Engineer: The target is a DUF4326 domain-containing protein, with this sequence: MPERIQRRRTKGWRMPEGAIYVGRPTKWGNPYALDIYRTDYPEYADQPGEWRRMATSDFHGLVTGRWDRFDDIPDYPRDAITELRGHDLVCWCPLDQPCHADVLLELANA

The starting binder is: MPRALLRLYRMANYLSDKYGFTDAEARELMEAAYELYMEPGLSGNEALRRLKERAMRIVPRSR

The two are predicted to dock like this:
Amino acid sequence: MPERIQRRRTKGWRMPEGAIYVGRPTKWGNPYALDIYRTDYPEYADQPGEWRRMATSDFHGLVTGRWDRFDDIPDYPRDAITELRGHDLVCWCPLDQPCHADVLLELANA
Amino acid sequence: MPRALLRLYRMANYLSDKYGFTDAEARELMEAAYELYMEPGLSGNEALRRLKERAMRIVPRSR
Repeated sequence: MPERIQRRRTKGWRMPEGAIYVGRPTKWGNPYALDIYRTDYPEYADQPGEWRRMATSDFHGLVTGRWDRFDDIPDYPRDAITELRGHDLVCWCPLDQPCHADVLLELANA
Repeated sequence: MPRALLRLYRMANYLSDKYGFTDAEARELMEAAYELYMEPGLSGNEALRRLKERAMRIVPRSR
């Protein structure tokens, strides 16, 4: 089963063979930046993981079409998500935190 | 979309995913978000608070 892998800054860490980095600034990056949620939902300042959950939920809506009724949604290469099928996906998010890569794994390998 | 409505829709979407709402339950919460946006004289923060309360009433019906 393809998995999410956390990118690390530790000496010696390398991208695993066949894995795809899906963070910014690649085309796979989540367009919903955490700064949006810090600004609009400051009540979660003591629970910053919830801002990650909000960004992940917005990403889910974007790529599944839930937001399509609105005119000002970010562009995203949704039709290309199938290119990720079978690949482990890499991002910076800790594995115990929500991440848009989880959504991409689900959709690409559906 | 007006920013105040977007704040409520984002919260509704987040709560629906957080609590695992069915499509019908998520739709109910989105409708509540719009109703709260349309309520005259209701502040955005109070609307968010009421939306969170509405979501909590949905949780027991699903479980």

Analyst: Every structure and outcome here is a computed prediction, not a measurement.

Engineer: Would Lys18 to Tyr, in the binder's first helix, make a stronger or a weaker candidate?

Analyst: Weaker, the predictions suggest. Lys18 forms a salt bridge with target Glu50 and rests against target Arg53. Tyrosine only grazes Arg53, and probably suffers for lacking the positive charge.

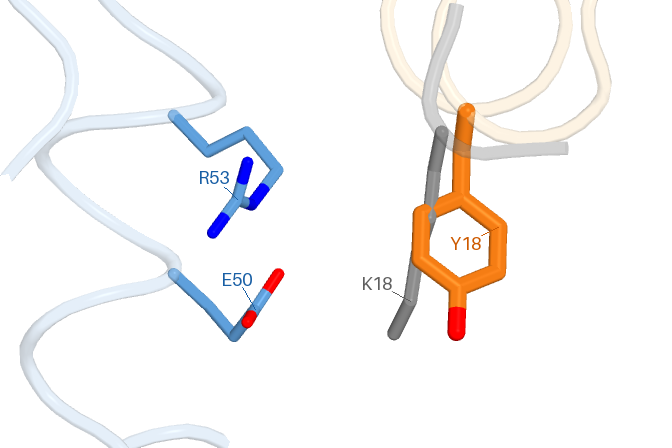
Lys18 to Tyr near target Glu50 and Arg53, with the old side chain gray, the new one orange and target residues blue. Dashes in these pictures mark polar contacts in a single prediction; the text follows the consensus of the predictions, so the two can differ.

Engineer: True or false: Arg7 to Ser, in the same helix, binds less tightly than the starting design.

Analyst: True, as modelled. Arg7 lies against target Asp40 and hydrogen-bonds to its backbone. Serine seems too short for that, keeping only a backbone hydrogen bond to target Tyr41.

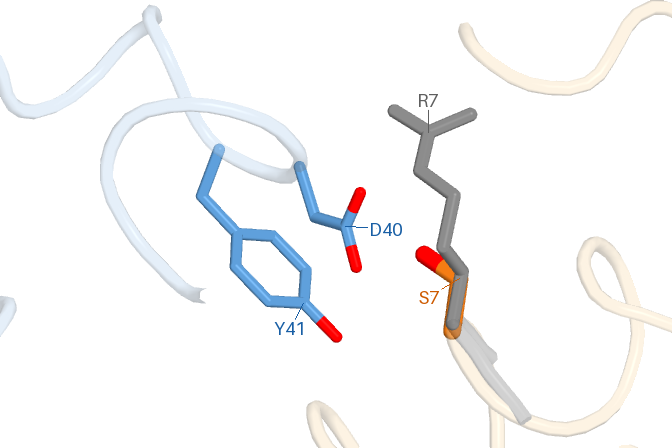
Arg7 to Ser near target Asp40 and Tyr41.

Engineer: Does Asp17 to Glu, also in the first helix, outperform the starting design?

Analyst: Yes, it is predicted to, and it becomes the current lead. Glutamate keeps aspartate's contacts with target Ser57 and its salt bridge to target Arg66. The extra carbon apparently lets it also touch and hydrogen-bond to target His60.

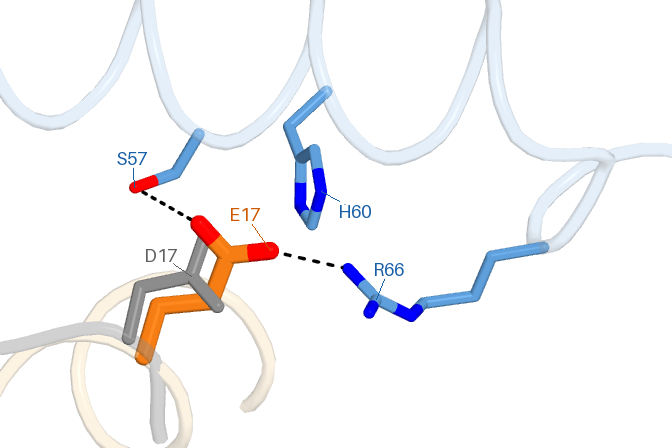
Asp17 to Glu near target Ser57, His60 and Arg66.

Engineer: Tell me whether Tyr14 to Phe, in that helix, leaves binding better or worse.

Analyst: Worse, by prediction. The ring still sits against target Arg53 and Met54 and adds contact with target Tyr44 and Glu50. But the hydroxyl's hydrogen bond to Glu50 goes, as does binder Lys18's salt bridge. Extra packing seems a poor trade for those polar links.

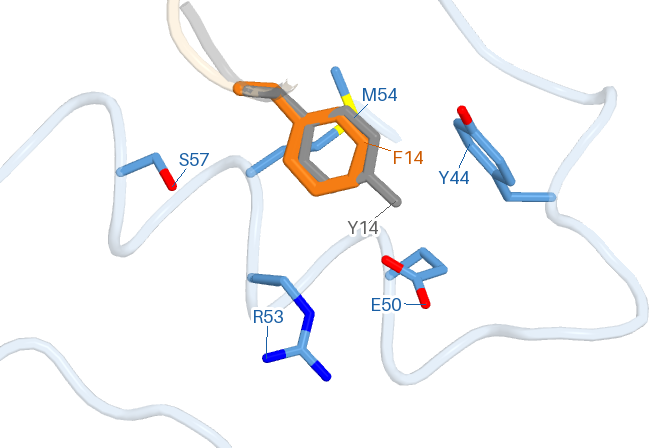
Tyr14 to Phe near target Tyr44, Glu50, Arg53 and Met54.

Engineer: Would Tyr9 to Met with Glu17 to Ser, both in the first helix, be stronger or weaker?

Analyst: Weaker, in the model. Methionine gives up tyrosine's contact with target Phe70 and only brushes target Trp67. Serine loses the bonds to target Ser57, His60 and Arg66. Either substitution could be responsible.

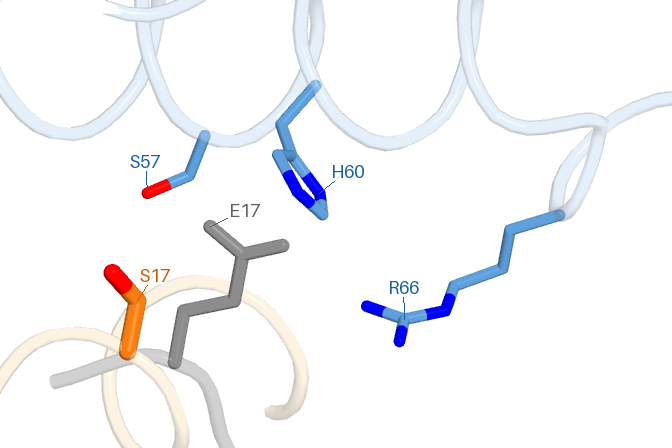
Glu17 to Ser near target Ser57, His60 and Arg66.

Engineer: True or false: Arg7 to Glu, with Met30 to Tyr in the second helix, binds less tightly than the current lead.

Analyst: False; it is predicted to bind more tightly, and both substitutions carry forward. Tyr30 trades methionine's contact with target Trp67 for a hydrogen bond to target Arg66, while Glu7 has no consistent partner. Binder Leu5 and Leu6 gain contact with target Phe70 and Trp67 respectively, though binder Glu17 loses its bonds to Ser57 and Arg66. This candidate cannot separate the two effects.

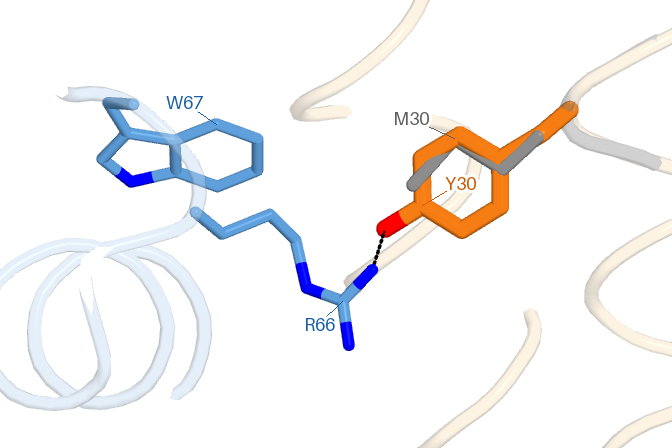
Met30 to Tyr near target Arg66 and Trp67, with the old binder laid onto the new pose.

Engineer: Does Tyr30 to Ala outperform the current lead?

Analyst: Yes, computationally, and it takes over. Alanine rests against target Arg66 without the hydrogen bond, and the binder repositions. Its Met1 reaches target Trp67 and Asp72, and its Arg3 pairs with target Asp40. A small side chain may give it room to settle this way.

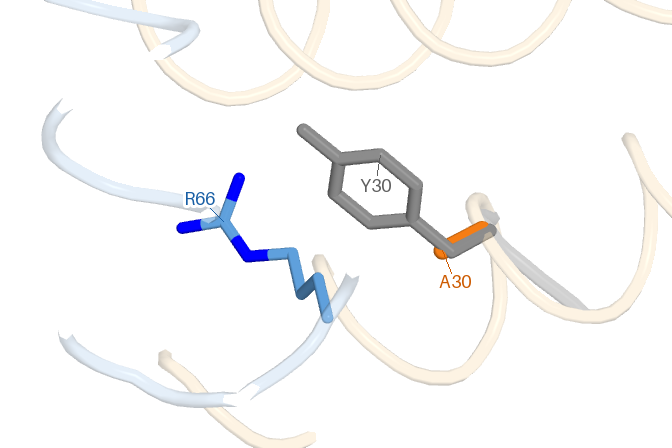
Tyr30 to Ala near target Arg66, with the old binder laid onto the new pose.

Engineer: Tell me how binding fares with Tyr14 to Ser plus Glu31 to Arg in the second helix.

Analyst: Much worse, the model says. Tyr14 loses the ring that meets target Arg53 and the reach to target Glu50, while Glu31's salt bridge with target Arg69 gives way to a like charge. No reliable pose emerges, so the new contacts are unknown and neither substitution can be singled out.

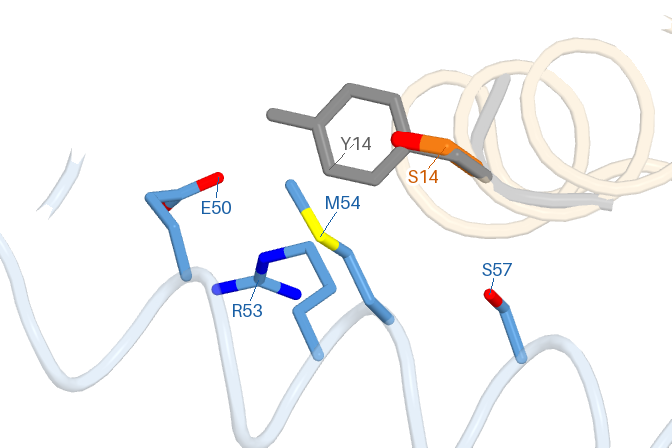
Tyr14 to Ser near target Glu50 and Arg53, with the variant laid onto the earlier design's pose.

Engineer: Would returning Glu7 to Arg make a stronger or a weaker candidate?

Analyst: Far weaker, by prediction. In the current lead, Glu7 lies against target Tyr41 and hydrogen-bonds to it. Arginine recovers its contacts with target Asp40, but the binder shifts, losing Met1's hold on target Trp67 and Asp72 and Leu5's on target Phe70. Glutamate matters in its own right here, perhaps by supporting the lead's orientation.

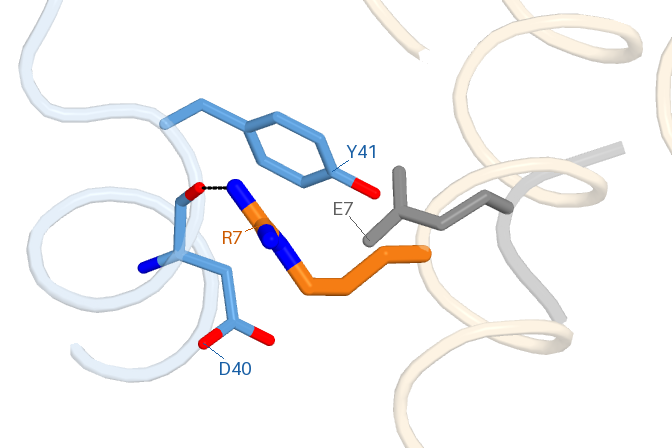
Glu7 to Arg near target Asp40 and Tyr41.

Engineer: True or false: Tyr14 to Glu binds less tightly than the current lead.

Analyst: True, and by a wide predicted margin. The model cannot place this binder with confidence. Glutamate removes the ring beside target Arg53 and swaps a hydrogen-bond donor for a charge that probably repels target Glu50.

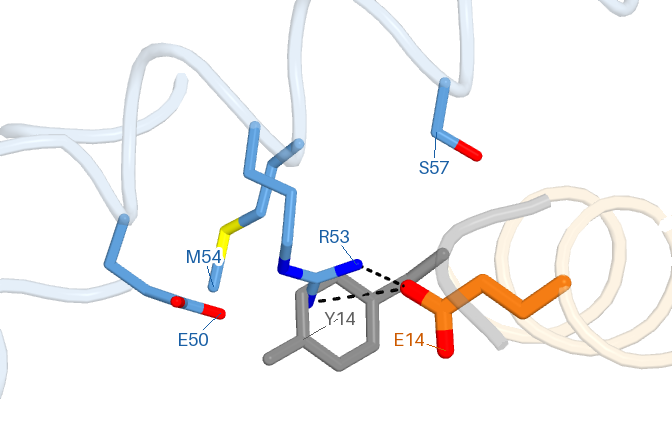
Tyr14 to Glu near target Glu50, Arg53, Met54 and Ser57.

Engineer: Does Glu7 to Ser with Asn13 to His, both in the first helix, outperform the current lead?

Analyst: No, it is expected to fall far short. Serine retains just a backbone bond to target Tyr41. Histidine keeps asparagine's hydrogen bond to target Arg66 and adds one to target Ser57's backbone, but loses the one to target Asp58. The pose moves too, and either substitution may be the cause.

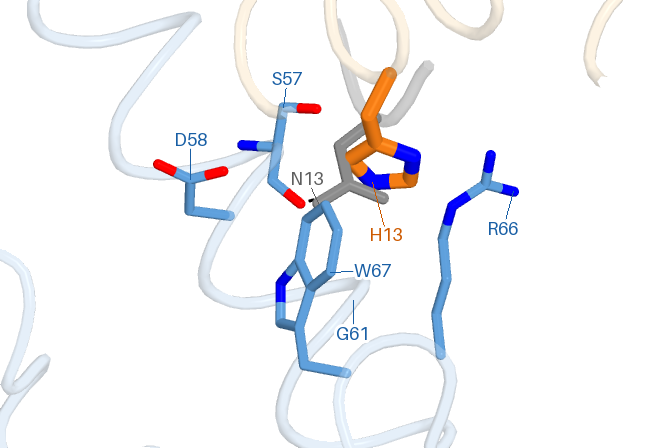
Asn13 to His near target Ser57, Asp58, Arg66 and Trp67.

Engineer: Tell me whether Asp23 to Asn with Glu31 to Ser, both in the second helix, makes binding better or worse.

Analyst: Much worse, as computed. Asp23 only skims target Thr64, whereas Glu31 has a salt bridge with target Arg69. Neither replacement holds a contact, and the binder shifts. The lost bridge is a plausible cause, though both substitutions remove negative charge.

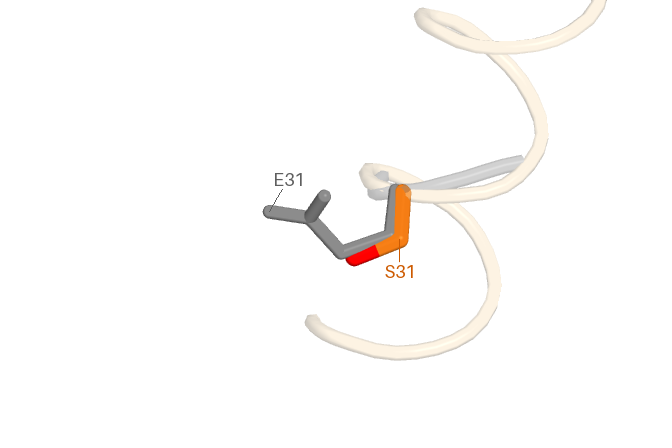
Glu31 to Ser, with the old binder laid onto the new pose and no target residue close enough to draw.

Engineer: Would Met1 to Val, in the opening loop, with Arg27 to Tyr in the second helix, be stronger or weaker?

Analyst: Far weaker, the predictions indicate. The shorter valine keeps target Phe70 but loses target Trp67 and the backbone bond to target Asp72. Tyrosine drops Arg27's hydrogen bond to the backbone of target Thr64. Both losses may count.

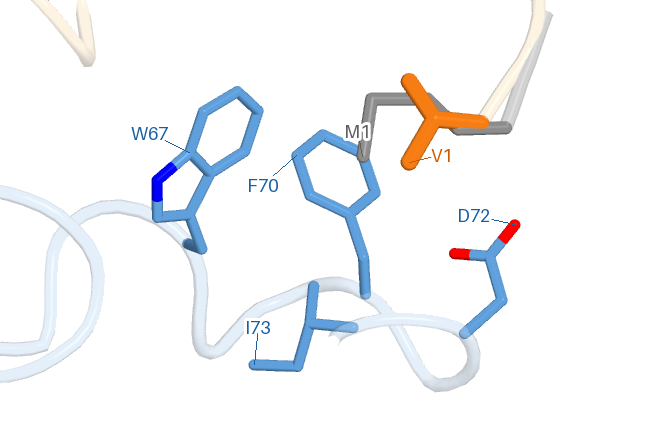
Met1 to Val near target Trp67, Phe70 and Asp72.

Engineer: True or false: Asn13 to Phe binds less tightly than the current lead.

Analyst: True; predicted binding is much weaker. The ring touches target Ser57, His60, Arg66 and Trp67, but cannot replace asparagine's hydrogen bonds to target Asp58 and Arg66, and the binder moves. This site appears to prefer a compact polar group.

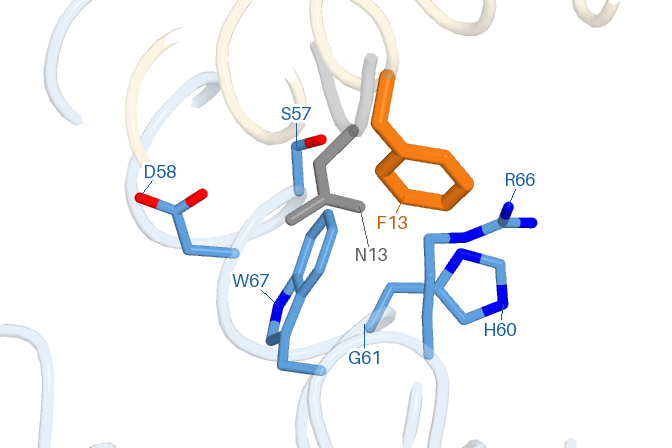
Asn13 to Phe near target Ser57, Asp58, His60, Arg66 and Trp67.

Engineer: Does Ala26 to Asp, in the second helix, outperform the current lead?

Analyst: No, they are predicted to perform alike, so the lead stays. Simple contact with target Arg66 becomes a salt bridge, but the binder shifts, losing Arg3's bridge to target Asp40 and changing Met1's partners. Gains and losses may cancel.

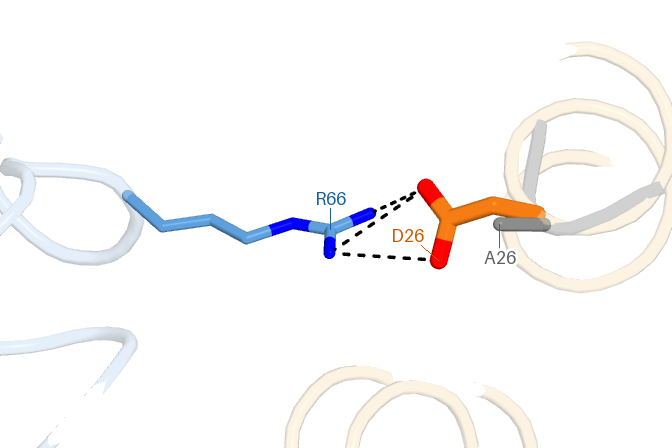
Ala26 to Asp near target Arg66, with the old binder laid onto the new pose.

Engineer: Tell me whether Tyr9 to Arg with Ala30 to Leu leaves binding better or worse.

Analyst: Much worse, in the model. Arg9 still lies against target Trp67 and Phe70, trading a hydrogen bond to target Arg69 for a salt bridge with target Asp72. Leu30 touches Trp67 and Phe70 as well as target Arg66. Binder Met1 and Leu6 lose Trp67, which might reflect crowding, but the contacts do not clearly explain so large a drop.

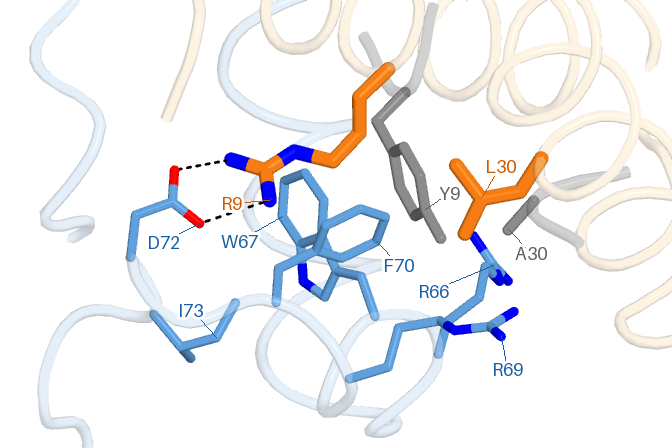
Tyr9 to Arg and Ala30 to Leu near target Arg66, Trp67, Arg69, Phe70 and Asp72.

Engineer: Which design is best overall?

Analyst: The one carrying Arg7 to Glu, Asp17 to Glu and Met30 to Ala. It has a confidently modelled interface and is predicted to bind far better than the start. Its sequence is: MPRALLELYRMANYLSEKYGFTDAEARELAEAAYELYMEPGLSGNEALRRLKERAMRIVPRSR

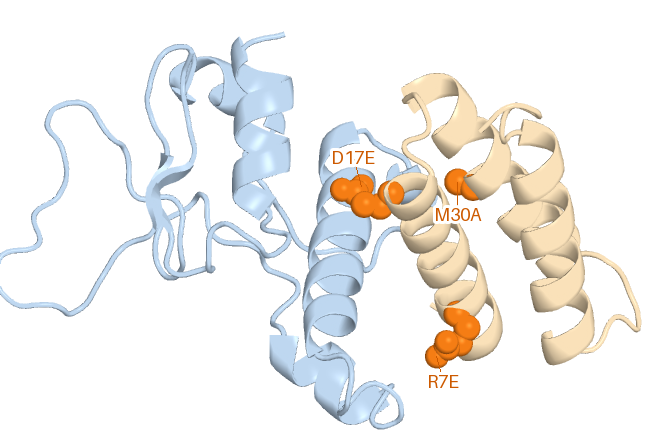
The whole final complex, with the target pale blue, the binder pale orange and side chains that differ from the start as orange spheres.

Engineer: What does this target want from a binder?

Analyst: The predictions favor a first helix with well-matched polar groups: Glu7 at target Tyr41, Asn13 at target Asp58 and Arg66, Tyr14 at target Glu50 and Arg53, and Glu17 reaching target His60. Binder Arg3 and Arg10 pair with the target's aspartates, while Met1, Leu5, Leu6 and Tyr9 cover the aromatic patch of target Trp67 and Phe70.

On the second helix, they favor a small residue at position 30, with alanine or aspartate at 26. Binder Arg27 and Glu31 look worth keeping for target Thr64 and Arg69, though each changes only alongside another substitution.

They disfavor returning arginine to position 7, removing Tyr14's hydroxyl or ring, and trading the polar bonds of Asn13 or Lys18 for aromatic bulk.